# Shaping a minibinder against a GYD domain-containing protein

A tyrosine on one of the target's β-strands offers a binder both an aromatic face and a hydroxyl group. It borders a largely hydrophobic patch of sheet, loops and helix on this GYD domain-containing protein, and the design set against it is an 89-residue minibinder. All structures and outcomes here come from a model, so the effects are likely but untested predictions.

Target sequence: MPVFVMLTTLTDEGAKTLKNKPARIKEVDREVMDKFGVKIIAQYAVMGPYDFVNILEALDNDTIVKMAIELNSRGTIRTLTMPAIEIDRLIKDLEELSK

Starting binder: GKVIVKIDNFEIDVNYFEDEGETVLVVIGERKDDDGDPKVPFVLVLIRDPDTDELRAWLVMSPDMSDDDKKKVLELIKELIELFKKRRQ

The two are predicted to dock like this:
Amino acid sequence: MPVFVMLTTLTDEGAKTLKNKPARIKEVDREVMDKFGVKIIAQYAVMGPYDFVNILEALDNDTIVKMAIELNSRGTIRTLTMPAIEIDRLIKDLEELSK
Amino acid sequence: GKVIVKIDNFEIDVNYFEDEGETVLVVIGERKDDDGDPKVPFVLVLIRDPDTDELRAWLVMSPDMSDDDKKKVLELIKELIELFKKRRQ
């Protein structure tokens, strides 16, 4: 199943919500699985221009687009989601480039 | 911690921390002056279990980067992976 990296930024409203209800993060994780079948493999708070990095597993690009529309329409986060590859594939690609 | 590293047209944000027992490295490359697409041409996420030393990683690398930029990013990624593996030595 394809893997994606999603970068998220909290809006002012999103930051207020999360301050008042930290458990909302896990509720949203469950909602995206239930509604779209998107599994959050890993999720980290980071510093810089983005607030969270998520590793996602989803059926296809259409699924990711539908999820992104739903999440962004709530007004609590903005998302940037991109296709990703795992380390085994990365190592193989790097070895082939060095030939 | 956060460190900003520049490679020509990119600003590279590095986050290195521990989360729930795992050691985590997140590297995000952004175009500085946003004249090009995509805005974020690469992301590396590395995770290491401190007890088993098992490594998991995911990479985003845009096919739209120049060959020169791809080489520079790949060299950075190789160095970061090696340093990440060697931290426990």
């Amino acid at each position: 199943m394809p893997v994606f990296v999603m970068l998220t930024t909290l809006t002012d409203e999103g930051a207020k919500t999360l301050k008042n209800k930290p458990a909302r993060i896990k509720e949203v994780d469950r909602e995206v699985m239930d509604k779209f079948g998107v599994k959050i493999i890993a999720q980290y708070a980071v510093m810089g221009p983005y607030d969270f990095v998520n590793i996602l597993e989803a059926l296809d690009n259409d699924t990711i687009v539908k999820m992104a529309i739903e999440l962004n329409s709530r007004g609590t986060i903005r998302t940037l989601t991109m296709p990703a590859i795992e380390i085994d594939r990365l190592i193989k690609d790097l070895e082939e480039l060095s030939k | 911690g956060k460190v900003i590293v520049k490679i020509d047209n990119f600003e590279i944000d590095v986050n290195y921390f521990e989360d729930e027992g795992e050691t985590v490295l997140v590297v995000i490359g952004e175009r500085k002056d946003d004249d090009g697409d995509p805005k974020v041409p690469f992301v590396l996420v590395l995770i290491r279990d401190p007890d088993t030393d098992e490594l998991r990683a995911w990479l985003v690398m845009s096919p739209d980067m120049s060959d020169d930029d791809k080489k520079k990013v790949l060299e950075l990624i190789k160095e970061l992976i090696e340093l990440f593996k060697k931290r426990r030595q």

At the start, the binder's second and third strands cover target Y44, V46, P49 and Y50, while its sixth strand pairs with the backbone of target I85 and I87. Each candidate is built on the baseline, the best design so far, and its swaps carry forward only if it becomes the new baseline. Swaps are always in the binder, and target residues are marked as such.

## 1. R56Y + L59W

R56 forms a salt bridge with target E86, and L59 makes a backbone hydrogen bond with target I85. The candidate scores far below the baseline. The model cannot place the binder with confidence. Tryptophan may be too bulky for the paired strand, though its effect cannot be separated from that of R56Y.

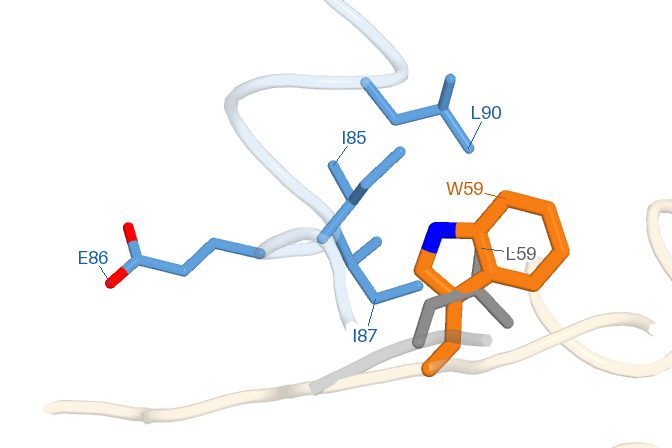
L59W beside target I85, E86, I87 and L90, with the old side chain gray, the new one orange and the target's residues blue. These views use one predicted model apiece and draw its polar contacts as dashes; the text goes by what most predictions agree on, which may be fewer bonds.

## 2. F17K + E30K + I81V

F17 lies against target Y44 and V46, and E30 touches target P49 and hydrogen-bonds to target Y50. I81, in the binder's helix, has no lasting contact. Together the swaps score far below the baseline. K17 loses the ring's contacts, K30 keeps only target P49, and V81 reaches target I91. Losing the aromatic cover and the hydrogen bond plausibly outweighs that gain.

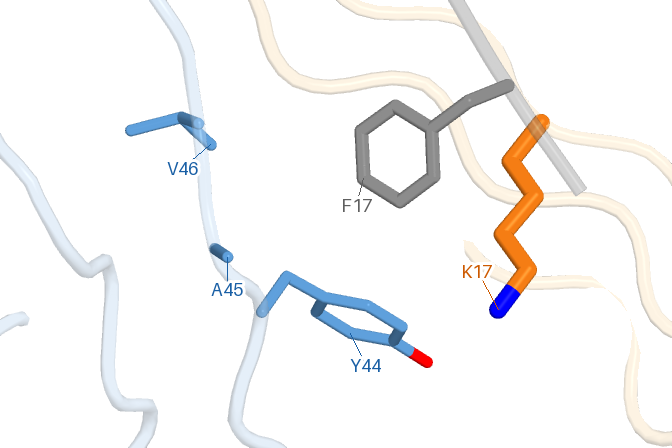
F17K with target Y44, A45 and V46.

## 3. N15Y

N15, on the second strand, touches target V46 and M47 and hydrogen-bonds to the backbone of the latter. This swap scores below the baseline. Y15 extends to target G48, but the hydrogen bond goes, as does the contact of binder V26 with target V46. A short amide that satisfies the loop's backbone seems more useful here than extra surface.

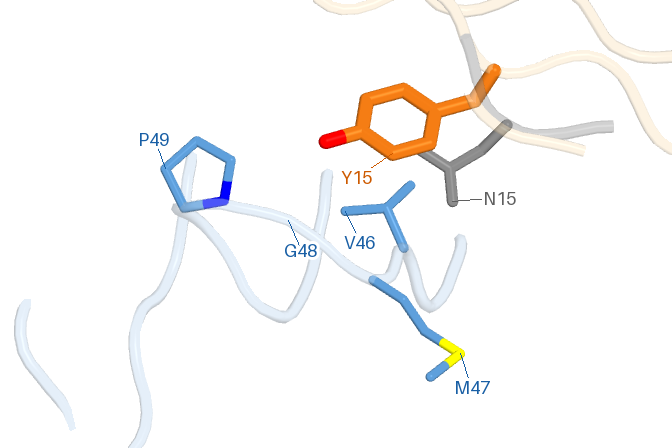
N15Y with the target loop V46, M47, G48 and P49.

## 4. K39V + R56M + L59E

K39 makes no steady contact, R56 pairs with target E86, and L59 bonds to the backbone of target I85. The result falls far below the baseline. Neither V39 nor M56 engages the target. E59 keeps the backbone bond but brings a carboxylate against target I87 and L90, a probable cost alongside the lost salt bridge.

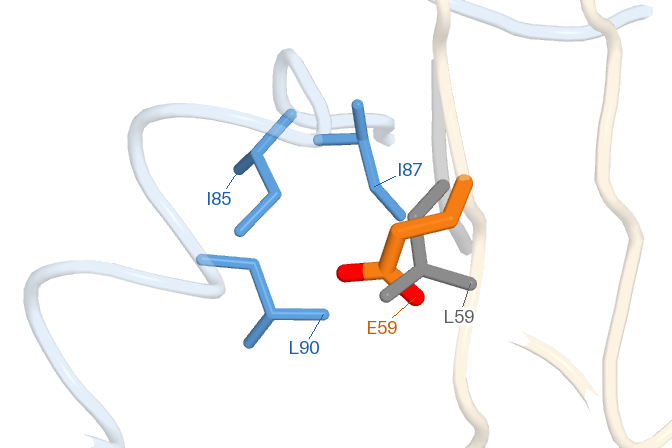
L59E with target I85, I87 and L90.

## 5. A57G

A57, on the sixth strand, touches target I87 and shares a backbone hydrogen bond with it. The candidate scores above the baseline and replaces it. G57 keeps that bond and adds one to target D88, while binder I81 gains target L94. Removing the methyl group may let the binder settle closer to the start of the target's helix.

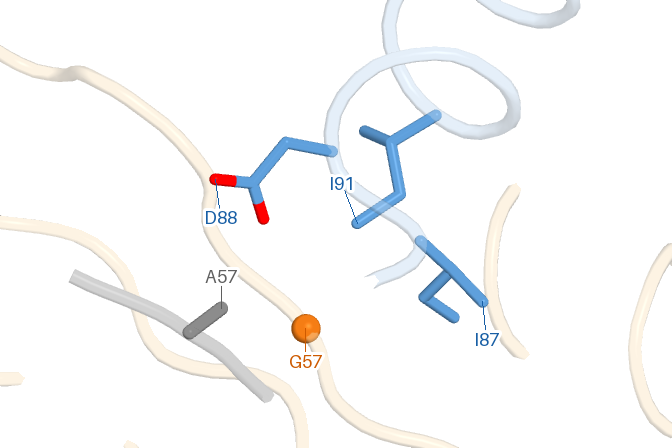
A57G with target I87, D88 and I91.

## 6. L59E + I81Q

In the new baseline, L59 bonds to target I85 and touches target I87, and I81 rests on target I91 and L94. This pair scores far below the baseline. The pose shifts, E59 again meets target I87 and L90, and Q81 loses hold of the helix. Both swaps put polar groups by a hydrophobic surface, and either could be responsible.

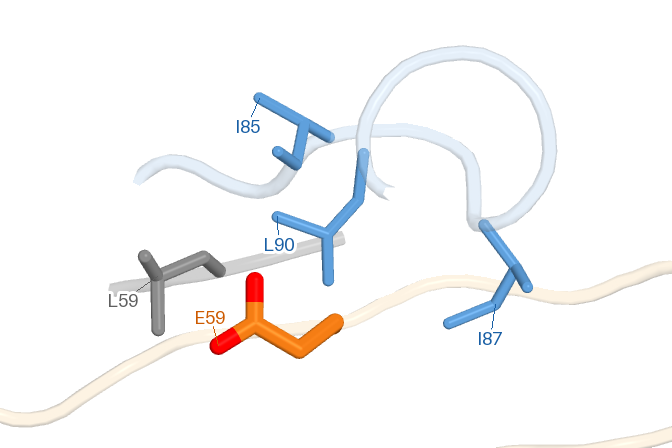
L59E near target I85, I87 and L90.

## 7. W58Y

W58 reaches from the sixth strand to target V3, I55 and E86. With tyrosine, the candidate scores level with the baseline, which stays. Y58 keeps target I55 and E86 but not V3, so the smaller ring appears sufficient. Binder E22 loses its hydrogen bond to target Y44 and binder R56 its salt bridge, suggesting that neither is essential.

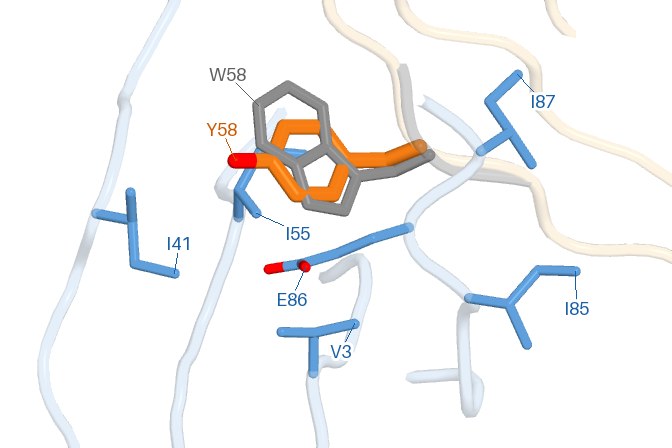
W58Y among target V3, I41, I55, I85, E86 and I87.

## 8. I47L + L59I

I47 touches target Y44, while L59 bonds to target I85 and touches target I87. The combination scores below the baseline. L47 retains its partner, and I59 contacts target I85, I87 and L90. Other hydrophobic contacts appear, but binder G57 loses target D88, I81 loses target I91, and the salt bridge breaks. These mixed changes do not clearly explain the drop.

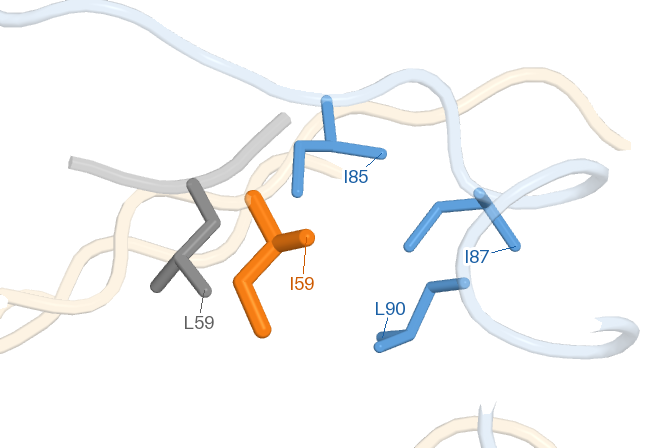
L59I with target I85, I87 and L90.

## 9. D13W + W58Y

D13 only grazes target P49, and W58 contacts target V3, I55 and E86. The candidate roughly matches the baseline and is not kept. W13 covers target G48 and P49, while binder K2 loses target G48. Y58 behaves as in candidate 7. The new ring may simply trade one contact with the loop for another.

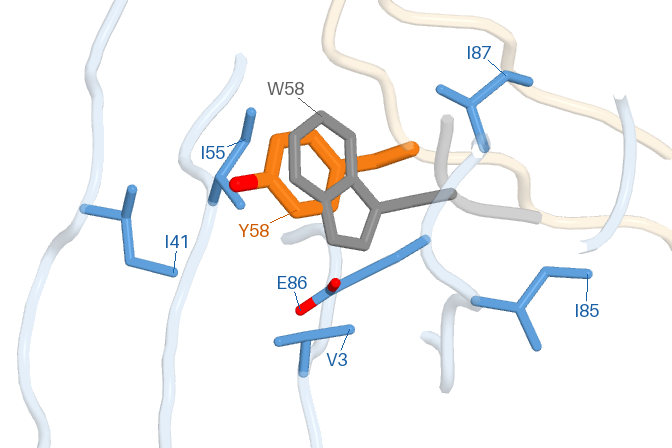
W58Y with target V3, I41, I55 and I85 to I87.

## 10. W58Y + L59V + K78L

W58 meets target V3, I55 and E86, L59 meets target I85 and I87, and K78, in the helix, touches target L94. The candidate scores above the baseline, and all three swaps carry forward.

Y58 now also reaches target I41. V59 keeps the backbone bond and touches target L90, and L78 lies against target L94. Binder L46 and L55 gain target I87, and binder L74 gains target L94, although the salt bridge, the bond to target D88 and the contact with target I91 are lost. Since W58Y alone is neutral, the gain probably needs L59V, K78L or both. A compact, strand-favoring valine and an uncharged leucine could help the binder close around the target's helix.

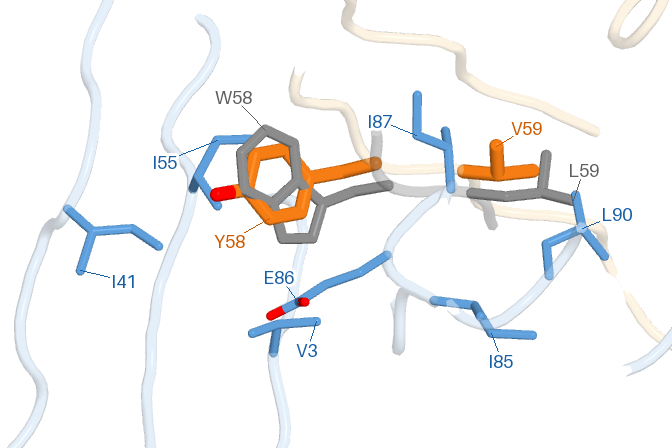
W58Y and L59V with target V3, I41, I55, I85, E86, I87 and L90.

## 11. K2Y + D35K

K2, on the first strand, touches target M47 and G48, whereas D35 sits in a loop with no stable contact. Scoring above the baseline, this candidate takes its place. Y2 has the same partners as the lysine, and K35 stays clear of the target. Binder D13 gains target P49, and F17 loses target V46. A ring may cover the loop better, but the charge reversal could also contribute.

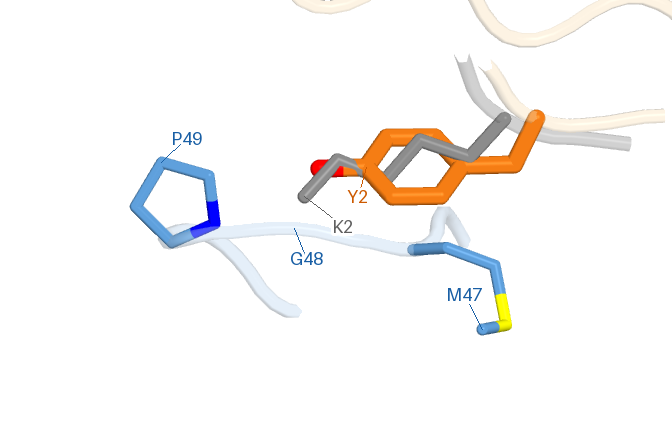
K2Y with target M47, G48 and P49.

## 12. N15G + E30K + G57A

N15 touches target V46 and bonds to the backbone of target M47, E30 touches target P49, and G57 bonds to target I87. The trio scores far below the baseline. No reliable binding pose emerges. It removes the amide and reverses A57G, both unfavorable moves in earlier single-swap comparisons, and the share due to E30K is unknown.

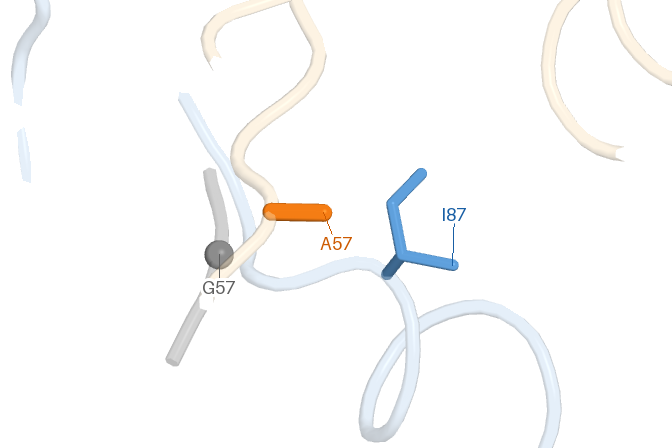
G57A beside target I87.

## 13. F17E + L44Y + L74M

F17 lies against target Y44, L44 brushes target I87, and L74 contacts target L90 and L94. This candidate lands far below the baseline. None of the new side chains holds a steady contact, and binder V40 loses target L7 and Y50. As in candidate 2, a charge replaces the ring at 17, but disruption beside the target's helix could matter as much.

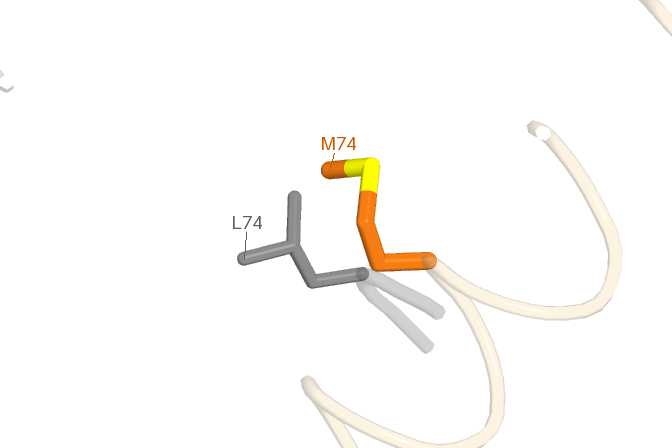
L74M, with the old binder laid onto the new pose and no target residue close enough to draw.

## 14. D19H

D19, on the second strand, touches target Y44. The swap scores about even with the baseline and is set aside. H19 keeps the contact, while binder E22 loses its hydrogen bond to the same tyrosine. A negative charge seems unnecessary at 19.

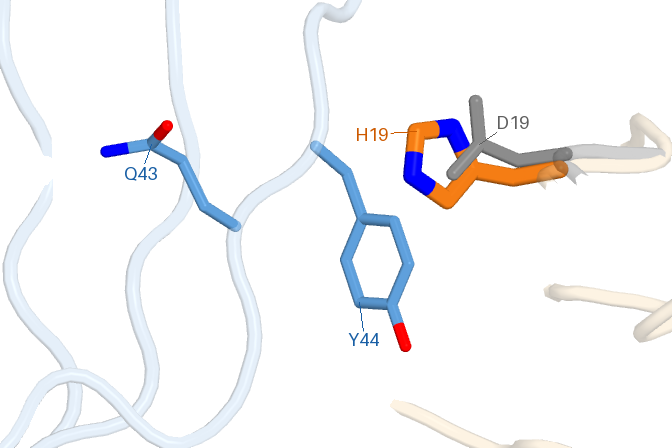
D19H with target Q43 and Y44.

## 15. D13H + I77V

D13 touches target P49, and I77, in the helix, has no persistent partner. The candidate scores neither clearly above nor below the baseline, which stands. H13 keeps target P49, and V77 just reaches target L90. Both positions appear peripheral.

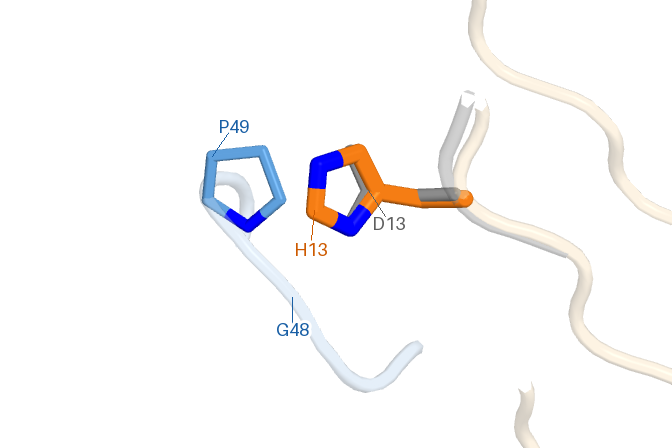
D13H with target G48 and P49.

## 16. V60A + M61I

V60, on the sixth strand, contacts target V5, M82 and A84, while M61 makes no steady contact. The pair scores on a par with the baseline and is not adopted. A60 keeps the same partners, and I61 skims target M82 and P83. Binder V43 sits more firmly on target V5 and L7, perhaps compensating for the smaller alanine.

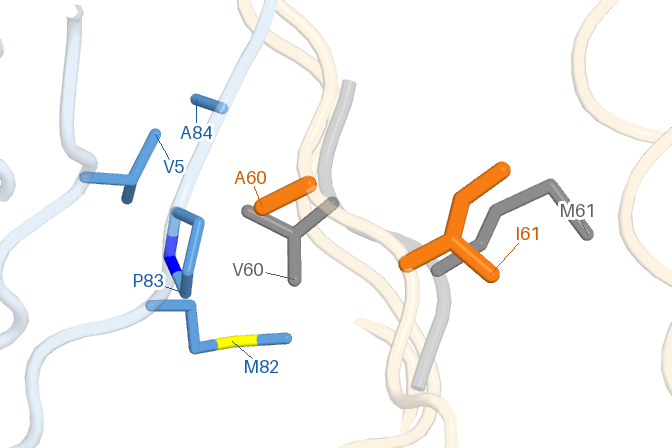
V60A and M61I with target V5, M82, P83 and A84.

## 17. V43Y + L44M + L78Y

V43 lightly touches target V5, L7 and M82, L44 grazes target I87, and L78 rests on target L94. These swaps score below the baseline. Y43 contacts target L7 and M82, but binder I28 loses target L7. M44 has no steady partner, and Y78 gives up target L94 for a faint touch on target I91. The rings may displace packing that smaller side chains allow.

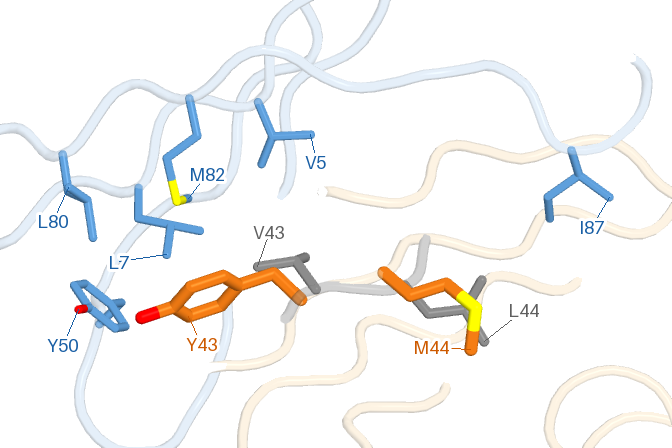
V43Y and L44M with target V5, L7, Y50, L80, M82 and I87.

## The final design and what the predictions favor

Candidate 11 is the best overall, carrying K2Y + D35K + A57G + W58Y + L59V + K78L. It scores far above the starting design, and its predicted interface is confident.

Final binder: GYVIVKIDNFEIDVNYFEDEGETVLVVIGERKDDKGDPKVPFVLVLIRDPDTDELRGYVVMSPDMSDDDKKKVLELILELIELFKKRRQ

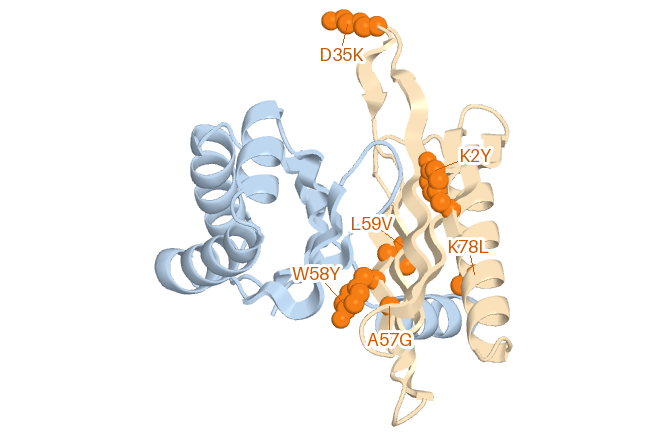
The final complex, with the target pale blue, the binder pale orange and the side chains that differ from the start as orange spheres.

The predictions favor a binder strand paired with the backbone of target I85 and I87. It does best with glycine at 57, an aromatic at 58 over target V3 and I55, valine at 59, and a small hydrophobic residue at 60. Beside it, binder L46, L55, L74, L78 and I81 supply aliphatic cover for target I87, L90 and L94.

Across the site, the favored design keeps F17 on target Y44, the N15 amide on the backbone of target M47, and Y2 over that loop, with I28 and V40 against target L7 and Y50. Positions 13 and 19 tolerate the alternatives tried, and the salt bridge to target E86 appears dispensable.

The clearest swap to avoid is N15Y, which trades a hydrogen bond for bulk. Charges at 17 or 59, lysine at 30, glutamine at 81, tryptophan at 59 and tyrosine at 43 or 78 also appear only in lower-scoring candidates, though always alongside other swaps.